# Fitting a nanobody to a fungal glutaredoxin-like protein

The starting design is a nanobody that lies against a fungal glutaredoxin-like protein, using its CDR loops and part of its framework.

Target sequence: MAFRSARHVVTLFTKAGQCSLCDEAKHALLRLRKQVDFELKEVDILERENAEFRRLYQYDIPVIHVNGKPAQKHRVVEEKLYRLLTQS

Starting nanobody: QVQLQESGGGLVQAGGSLRLSCAASRSTSSVDSINWYRQPPGMQRELVATIFGDGRTNYADSVKGRFTISRDRARNTVYLQMNSLKPEDTGVYYCNAFEVGEYGPGWEDYWGQGTQVTVSS

The two are predicted to dock like this:
């Protein structure tokens, strides 16, 4: 059993259906996860329970949070996200 | 800080073309993307097209094949070529420069004032 500092949580806000930028962002996060460990959460803003996020982000998705804080939008900028996730 | 100014909007008949320009006050080499948004009458602003720092582009599904974003780095200007225009393309078009935080979470947005595009049937 390993005891580590809490790993980062990366949340990807998307919508189901036609969102090519969302697909690219997810692919980028999956590539990045091969290099640095983090928990990936996906939030579909079209789900009823996510109505507040739909109001906030429906015209800016994909949106990326790191540890609950807004970090990037429109796409994943992998090199900057890698640095953010690996800084001490 | 970067200041952005849009131009090239106007009234055009359906099926026609317009080219929008977004002039930046200085080099945008440090921003992560330059984007075009539009705000249709009575609706929220929506992302239309993006050109990233590495030159890749992306488009909203509603404009793919009809709109092309491009950049002239020497003139610090980004263009949106809009072909096969439809009445649904009517709205105020805004240029946006977007910069992701280098050393922490967060981003910066810089916005132009907008240019009106009206497509009549």
């Amino acid at each position: 059993m390993a005891f580590r500092s809490a790993r980062h949580v990366v949340t990807l806000f998307t919508k189901a259906g036609q969102c090519s930028l969302c697909d690219e962002a997810k692919h980028a996060l999956l590539r990045l996860r091969k290099q640095v460990d983090f928990e990936l959460k996906e939030v579909d803003i079209l789900e009823r329970e996510n109505a507040e996020f739909r109001r906030l982000y429906q015209y800016d998705i994909p949106v990326i949070h790191v540890n609950g804080k807004p970090a990037q939008k429109h796409r994943v900028v992998e090199e900057k996200l890698y640095r953010l996730l690996t800084q001490s | 800080q970067v200041q952005l100014q849009e131009s090239g909007g106007g009234l055009v008949q359906a099926g026609g073309s317009l080219r929008l320009s977004c002039a930046a006050s200085r080099s945008t080499s440090s921003v992560d993307s330059i984007n075009w948004y539009r705000q249709p009458p009575g609706m929220q602003r929506e992302l239309v097209a993006t050109i990233f720092g590495d030159g890749r582009t992306n488009y909203a599904d509603s404009v793919k094949g009809r709109f092309t974003i491009s950049r002239d780095r020497a003139r610090n200007t980004v263009y949106l070529q809009m072909n096969s225009l439809k009445p649904e393309d009517t709205g105020v078009y805004y240029c946006n420069a977007f910069e992701v935080g280098e050393y922490g979470p967060g981003w910066e947005d810089y916005w132009g004032q907008g240019t009106q595009v009206t497509v009549s049937s």

All structures and binding effects here are computed, and none has been tested by experiment. Residues are numbered sequentially along each chain, not by an antibody scheme.

The binder's CDR3 spreads over the target's K69 to K73 strand and reaches the helix carrying K80 and R83. Framework residues meet the target's Y59, D60 and H74, while CDR2 sits by its L21 and R75. Each step alters the baseline, the best design so far.

## CDR3 along the target's strand

Would you expect F98->H + V100->I + P105->V to loosen this binder's hold on the target? Yes, the predicted hold loosens, and the start remains the baseline. The original CDR3 residues rest on the target's strand, with V100 also reaching its K80. The variant cannot be placed reliably, so contacts cannot show which substitution is responsible.

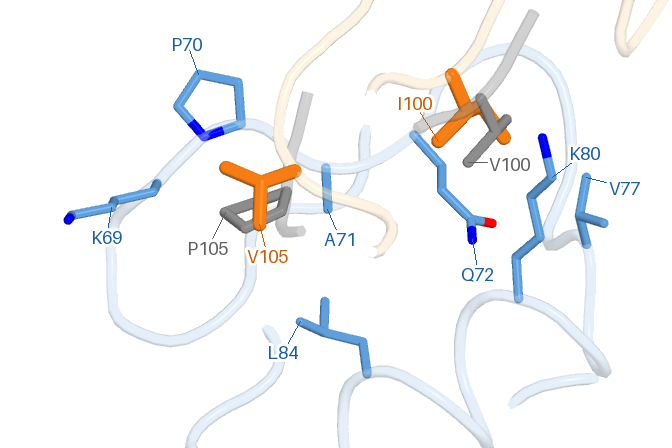
V100->I and P105->V near target A71, Q72 and K80, with old side chains gray, new ones orange and target residues blue. Here and below, any dashes link polar atoms that lie close in one sampled model; the text follows the consensus of the predictions, so the two can differ.

Is P105->Q alone likely to improve, impair or maintain binding? It likely maintains it, and is not kept. The proline lies against the target's K69 and A71, but the variant's pose is too uncertain to say what glutamine does instead.

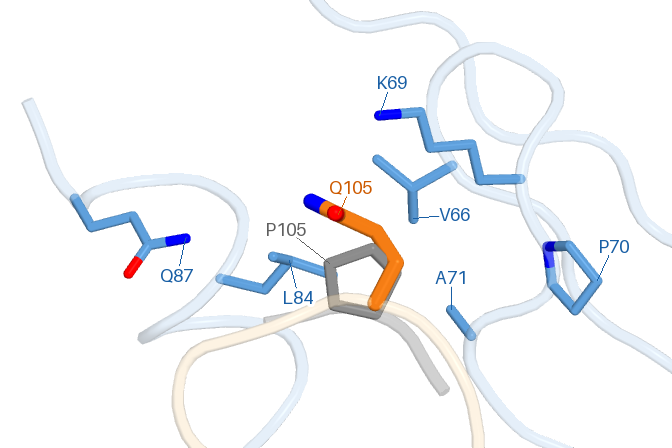
P105->Q beside target K69, P70, A71 and L84.

What is the predicted effect of V100->I on binding? Neutral, so valine stays. Isoleucine preserves contact with the target's Q72 and K80, including a backbone hydrogen bond to K80, and its extra carbon reaches V77. Some framework contacts with target Y59 and H74 disappear, perhaps offsetting that gain.

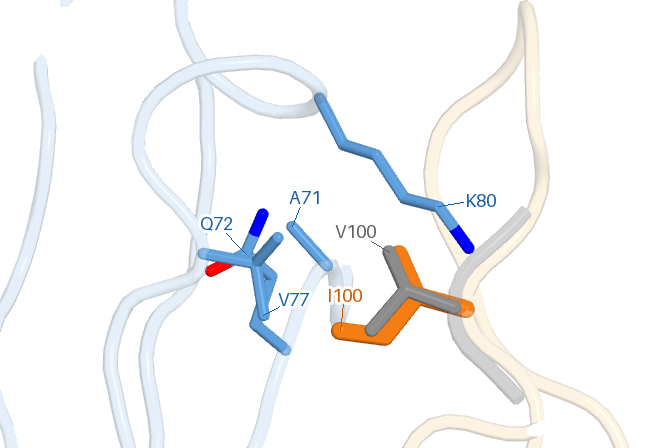
V100->I among target Q72, V77 and K80.

Does F98->Q + V100->E + P105->R help or hurt? It hurts predicted binding and is dropped. Nonpolar side chains facing the target's strand all become polar or charged. Lost hydrophobic packing is a plausible cause, but there is no dependable pose to check.

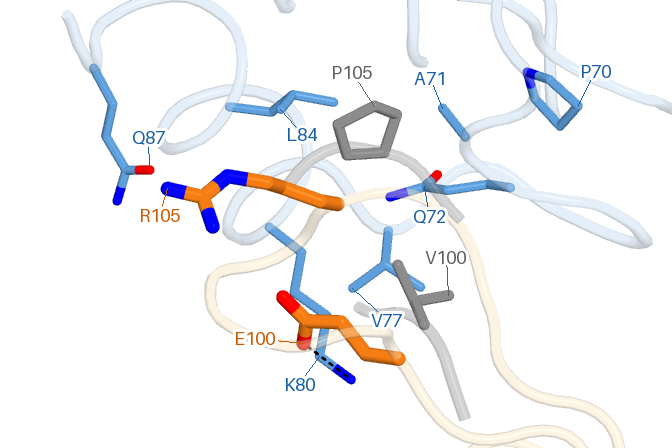
V100->E and P105->R near target A71, Q72, K80 and L84.

## Around the target's K73 and H74

Would you expect F98->L to loosen the hold? No, the modelled hold tightens, and L98 enters the baseline. Phenylalanine leans on the target's K73, whereas leucine touches both K73 and H74. The binder's G106 also gains a backbone hydrogen bond with target A71, suggesting that a smaller hydrophobic side chain lets CDR3 settle more comfortably.

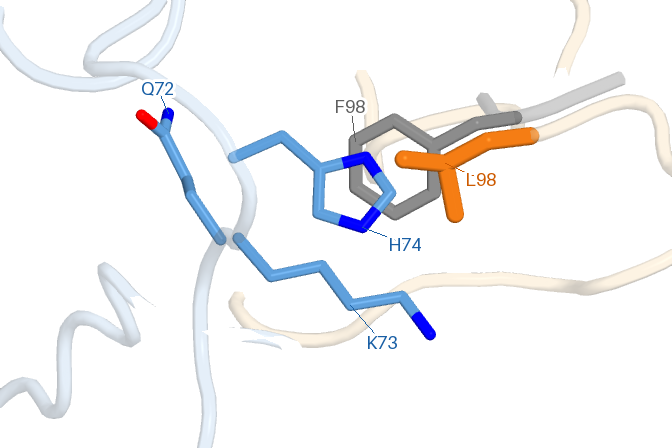
F98->L beside target Q72, K73 and H74.

Would you estimate that N35->H improves, impairs or maintains binding? It likely improves it greatly, and H35 is carried forward. In CDR1, asparagine only grazes the target's H74, while histidine sits against it. The binder also gains hydrogen bonds from Y37 to the target's Y59 backbone and from R56 to its S20. The ring probably fills a gap and helps seat the surrounding surface.

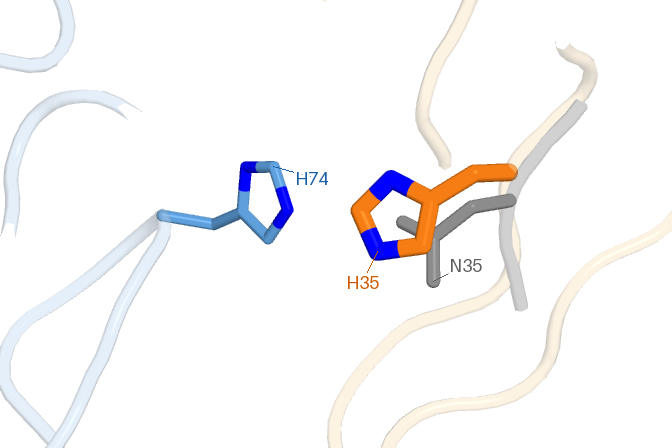
N35->H next to target H74.

How is N58->H + L98->Y + P105->I expected to affect binding? Negatively, and by a wide margin, so the baseline stands. H58 retains contact with target L21, and Y98 adds a hydrogen bond to the target's K73 backbone. However, I105 gives up proline's contacts with target A71 and L84, and the framework loses much of its contact with Y59. No single substitution can be blamed, but an added hydrogen bond evidently guarantees little.

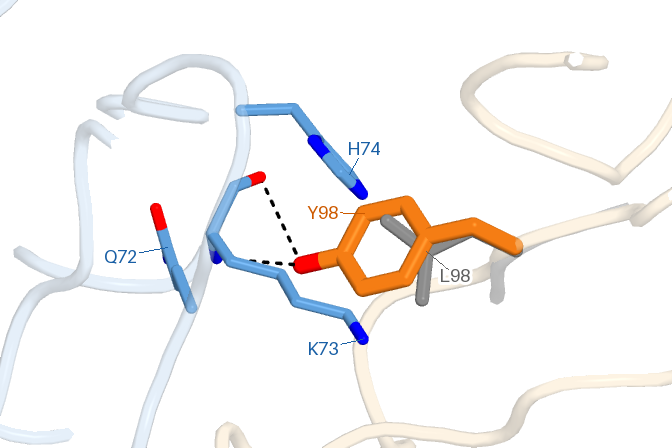
L98->Y beside target Q72, K73 and H74.

## CDR1 and CDR2 facing the target's R75 and K80

Does F52->L help or hurt? It hurts predicted binding badly, and F52 stays. This CDR2 ring spans the target's L21, H74 and R75, while leucine reaches only R75. The salt bridge from binder D54 to R75 also goes, as does the hydrogen bond from binder R56 to target S20. The swap that suits position 98 seems to leave this broader patch underfilled.

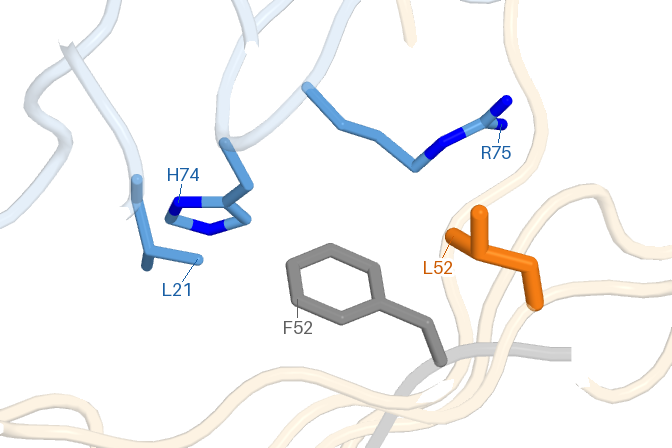
F52->L among target L21, H74 and R75.

Should D32->S loosen the binder's hold? Yes, the predicted hold loosens sharply, so D32 is retained. This CDR1 aspartate forms a salt bridge with the target's K80, which uncharged serine cannot replace. That is the likely cause, although the variant's placement is uncertain.

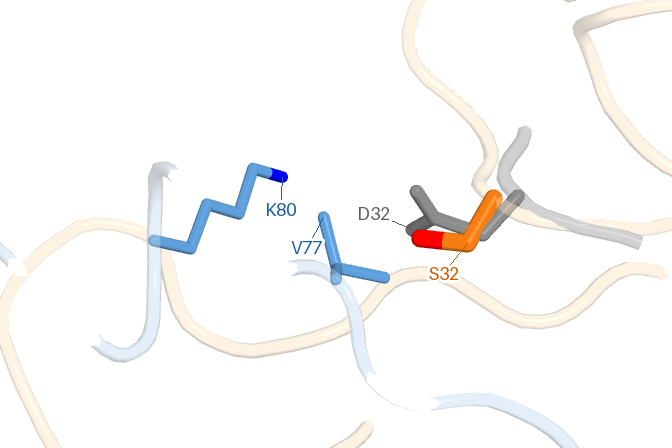
D32->S near target V77 and K80.

Is H35->S + F52->G + L98->R likely to improve, impair or maintain binding? It likely impairs it, and is discarded. Serine loses touch with the target's H74, and glycine scarcely reaches its R75. Arginine hydrogen-bonds to the backbone of target K73 but brings a positive charge close to that lysine. Both missing rings and charge repulsion could contribute.

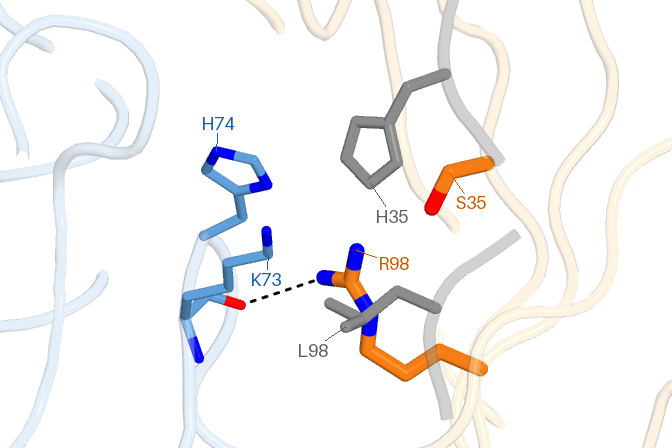
L98->R and H35->S beside target K73 and H74.

## The middle of CDR3

What is the computed effect of V100->I + G101->A + P105->Q on binding? Positive, and all three substitutions join the baseline. I100 stays against the target's Q72 and K80, and A101, like glycine, merely brushes K80. Q105 keeps proline's contacts with target A71 and L84 and adds hydrogen bonds to the backbone of V66, K69 and P70, while binder G106 loses its backbone bonds to that strand. The new bonds may help, but I100 and Q105 were each neutral in the starting design, so the credit belongs to the combination.

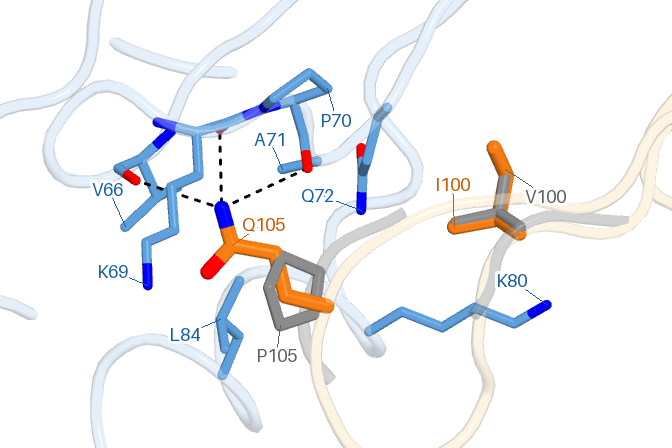
V100->I and P105->Q with target V66, K69, P70, Q72 and K80.

Does A101->T help or hurt? Neither, by prediction, so alanine remains. Both side chains only skim the target's K80, leaving threonine's hydroxyl little apparent use.

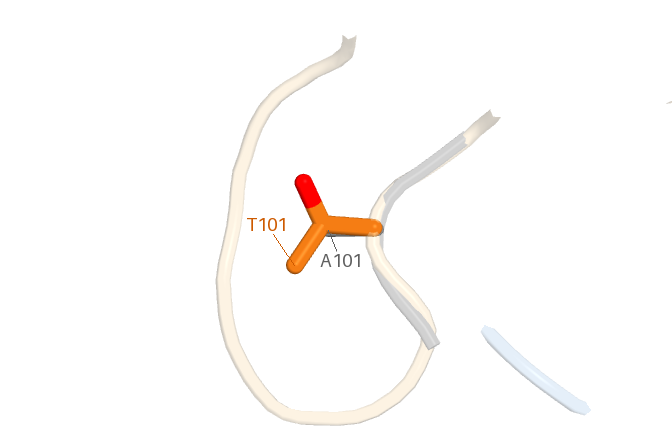
A101->T, with no target residue close enough to be drawn.

Would you expect the reversal Q105->P to loosen the hold? No, the modelled hold is about unchanged, and the baseline keeps Q105. Proline forfeits glutamine's hydrogen bonds but nestles against the target's K69, A71 and L84, and binder G106 regains backbone bonds with target P70 and A71. The loop appears to have comparable alternative ways of holding this strand.

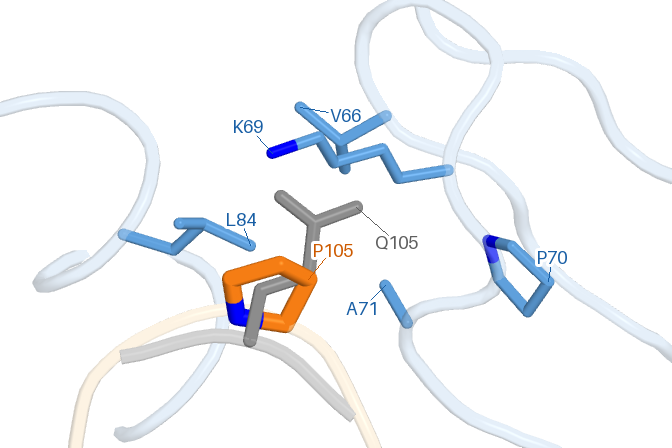
Q105->P beside target V66, K69, P70, A71 and L84.

## CDR2 beside the target's L21 and R75

Would you estimate that F52->Y improves, impairs or maintains binding? It likely impairs it severely, and is not adopted. Tyrosine keeps contact with the target's R75 but loses L21 and H74, and binder Y37 loses hydrogen bonds to target Y59 and D60. The added hydroxyl may be too bulky or polar here. Since leucine also fares poorly, the site seems to need phenylalanine's particular shape.

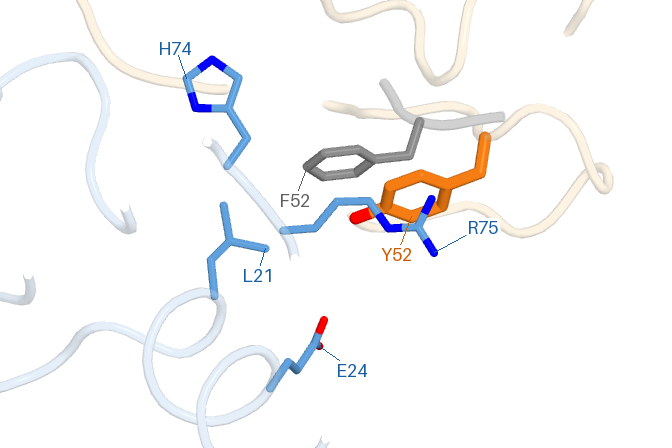
F52->Y among target L21, E24, H74 and R75.

What is the expected effect of G53->S on binding? Neutral, and glycine stays. Although next to F52 in the binder, neither residue makes lasting contact with the target.

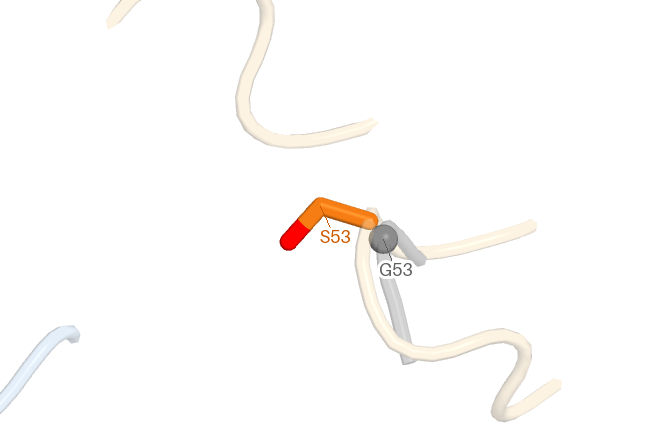
G53->S, with no target residue near enough to show.

## CDR1 and CDR3 from the target's P70 to H74

Does H35->N + I100->V + Q105->P help or hurt? It hurts predicted binding greatly, leaving the baseline in place. Valine and proline still fit against the target, but asparagine hardly reaches its H74, and the hydrogen bonds to target Y59 and S20 that arrived with histidine vanish. Position 35 is the likeliest cause, since changing it alone has a large effect, whereas these swaps at 100 and 105 make little difference singly.

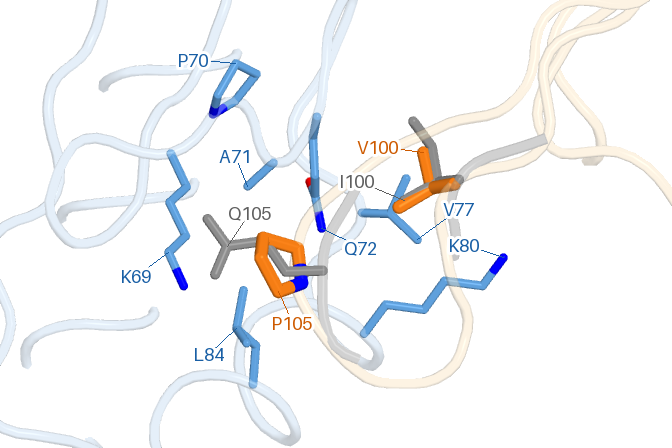
Q105->P and I100->V near target K69, A71, Q72, V77 and K80.

Would you expect G106->V to loosen the hold? Yes, it is predicted to loosen, so glycine is kept. Glycine lightly touches the target's P70 and A71, and valine makes a backbone hydrogen bond with P70. Meanwhile binder Q105 loses its own bond to P70, and E102 and Y103 lose a backbone bond and packing, respectively, with target R83. A branched residue may restrict a loop shape that glycine permits.

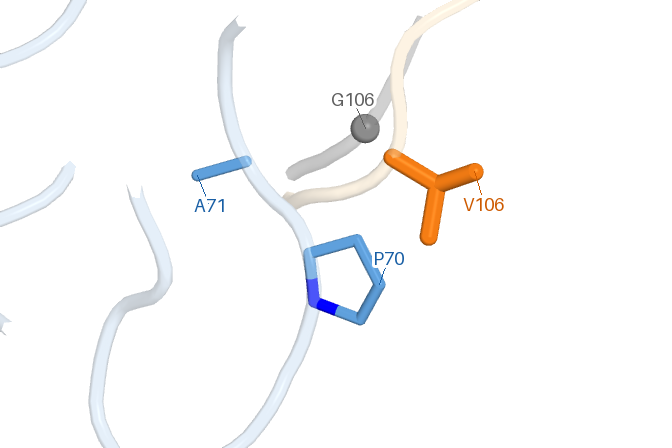
G106->V beside target P70 and A71.

## The whole interface

The best design carries N35->H + F98->L + V100->I + G101->A + P105->Q. It is predicted to bind far better than the start, and its interface is modelled with confidence.

Final nanobody: QVQLQESGGGLVQAGGSLRLSCAASRSTSSVDSIHWYRQPPGMQRELVATIFGDGRTNYADSVKGRFTISRDRARNTVYLQMNSLKPEDTGVYYCNALEIAEYGQGWEDYWGQGTQVTVSS

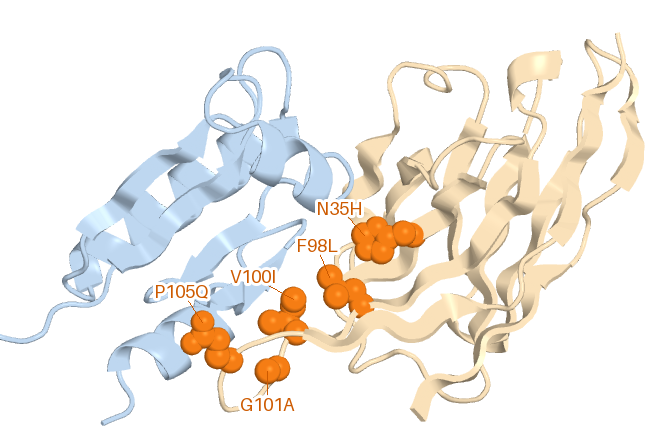
The final complex, with the target pale blue, the binder pale orange and side chains that differ from the start as orange spheres.

What does this target want from a binder? The predictions favor closely fitted side chains around its K73, H74 and R75: histidine at binder position 35, phenylalanine at 52 and leucine at 98. They also favor aspartate at 32, opposite target K80. The binder's D54, E102 and D109 pair with other positive charges or with K80 itself, while its Y37 and W107 supply hydrogen bonds and packing, though none of these five is varied.

Other binder positions are more forgiving: 100 accepts valine or isoleucine, 105 proline or glutamine, and 53 and 101 the small residues tried. The predictions argue against leucine or tyrosine at 52, asparagine at 35, removing the charge at 32 and replacing glycine with valine at 106. Polar or charged residues at 98 appear only in unfavorable combinations, so they warrant caution on weaker evidence.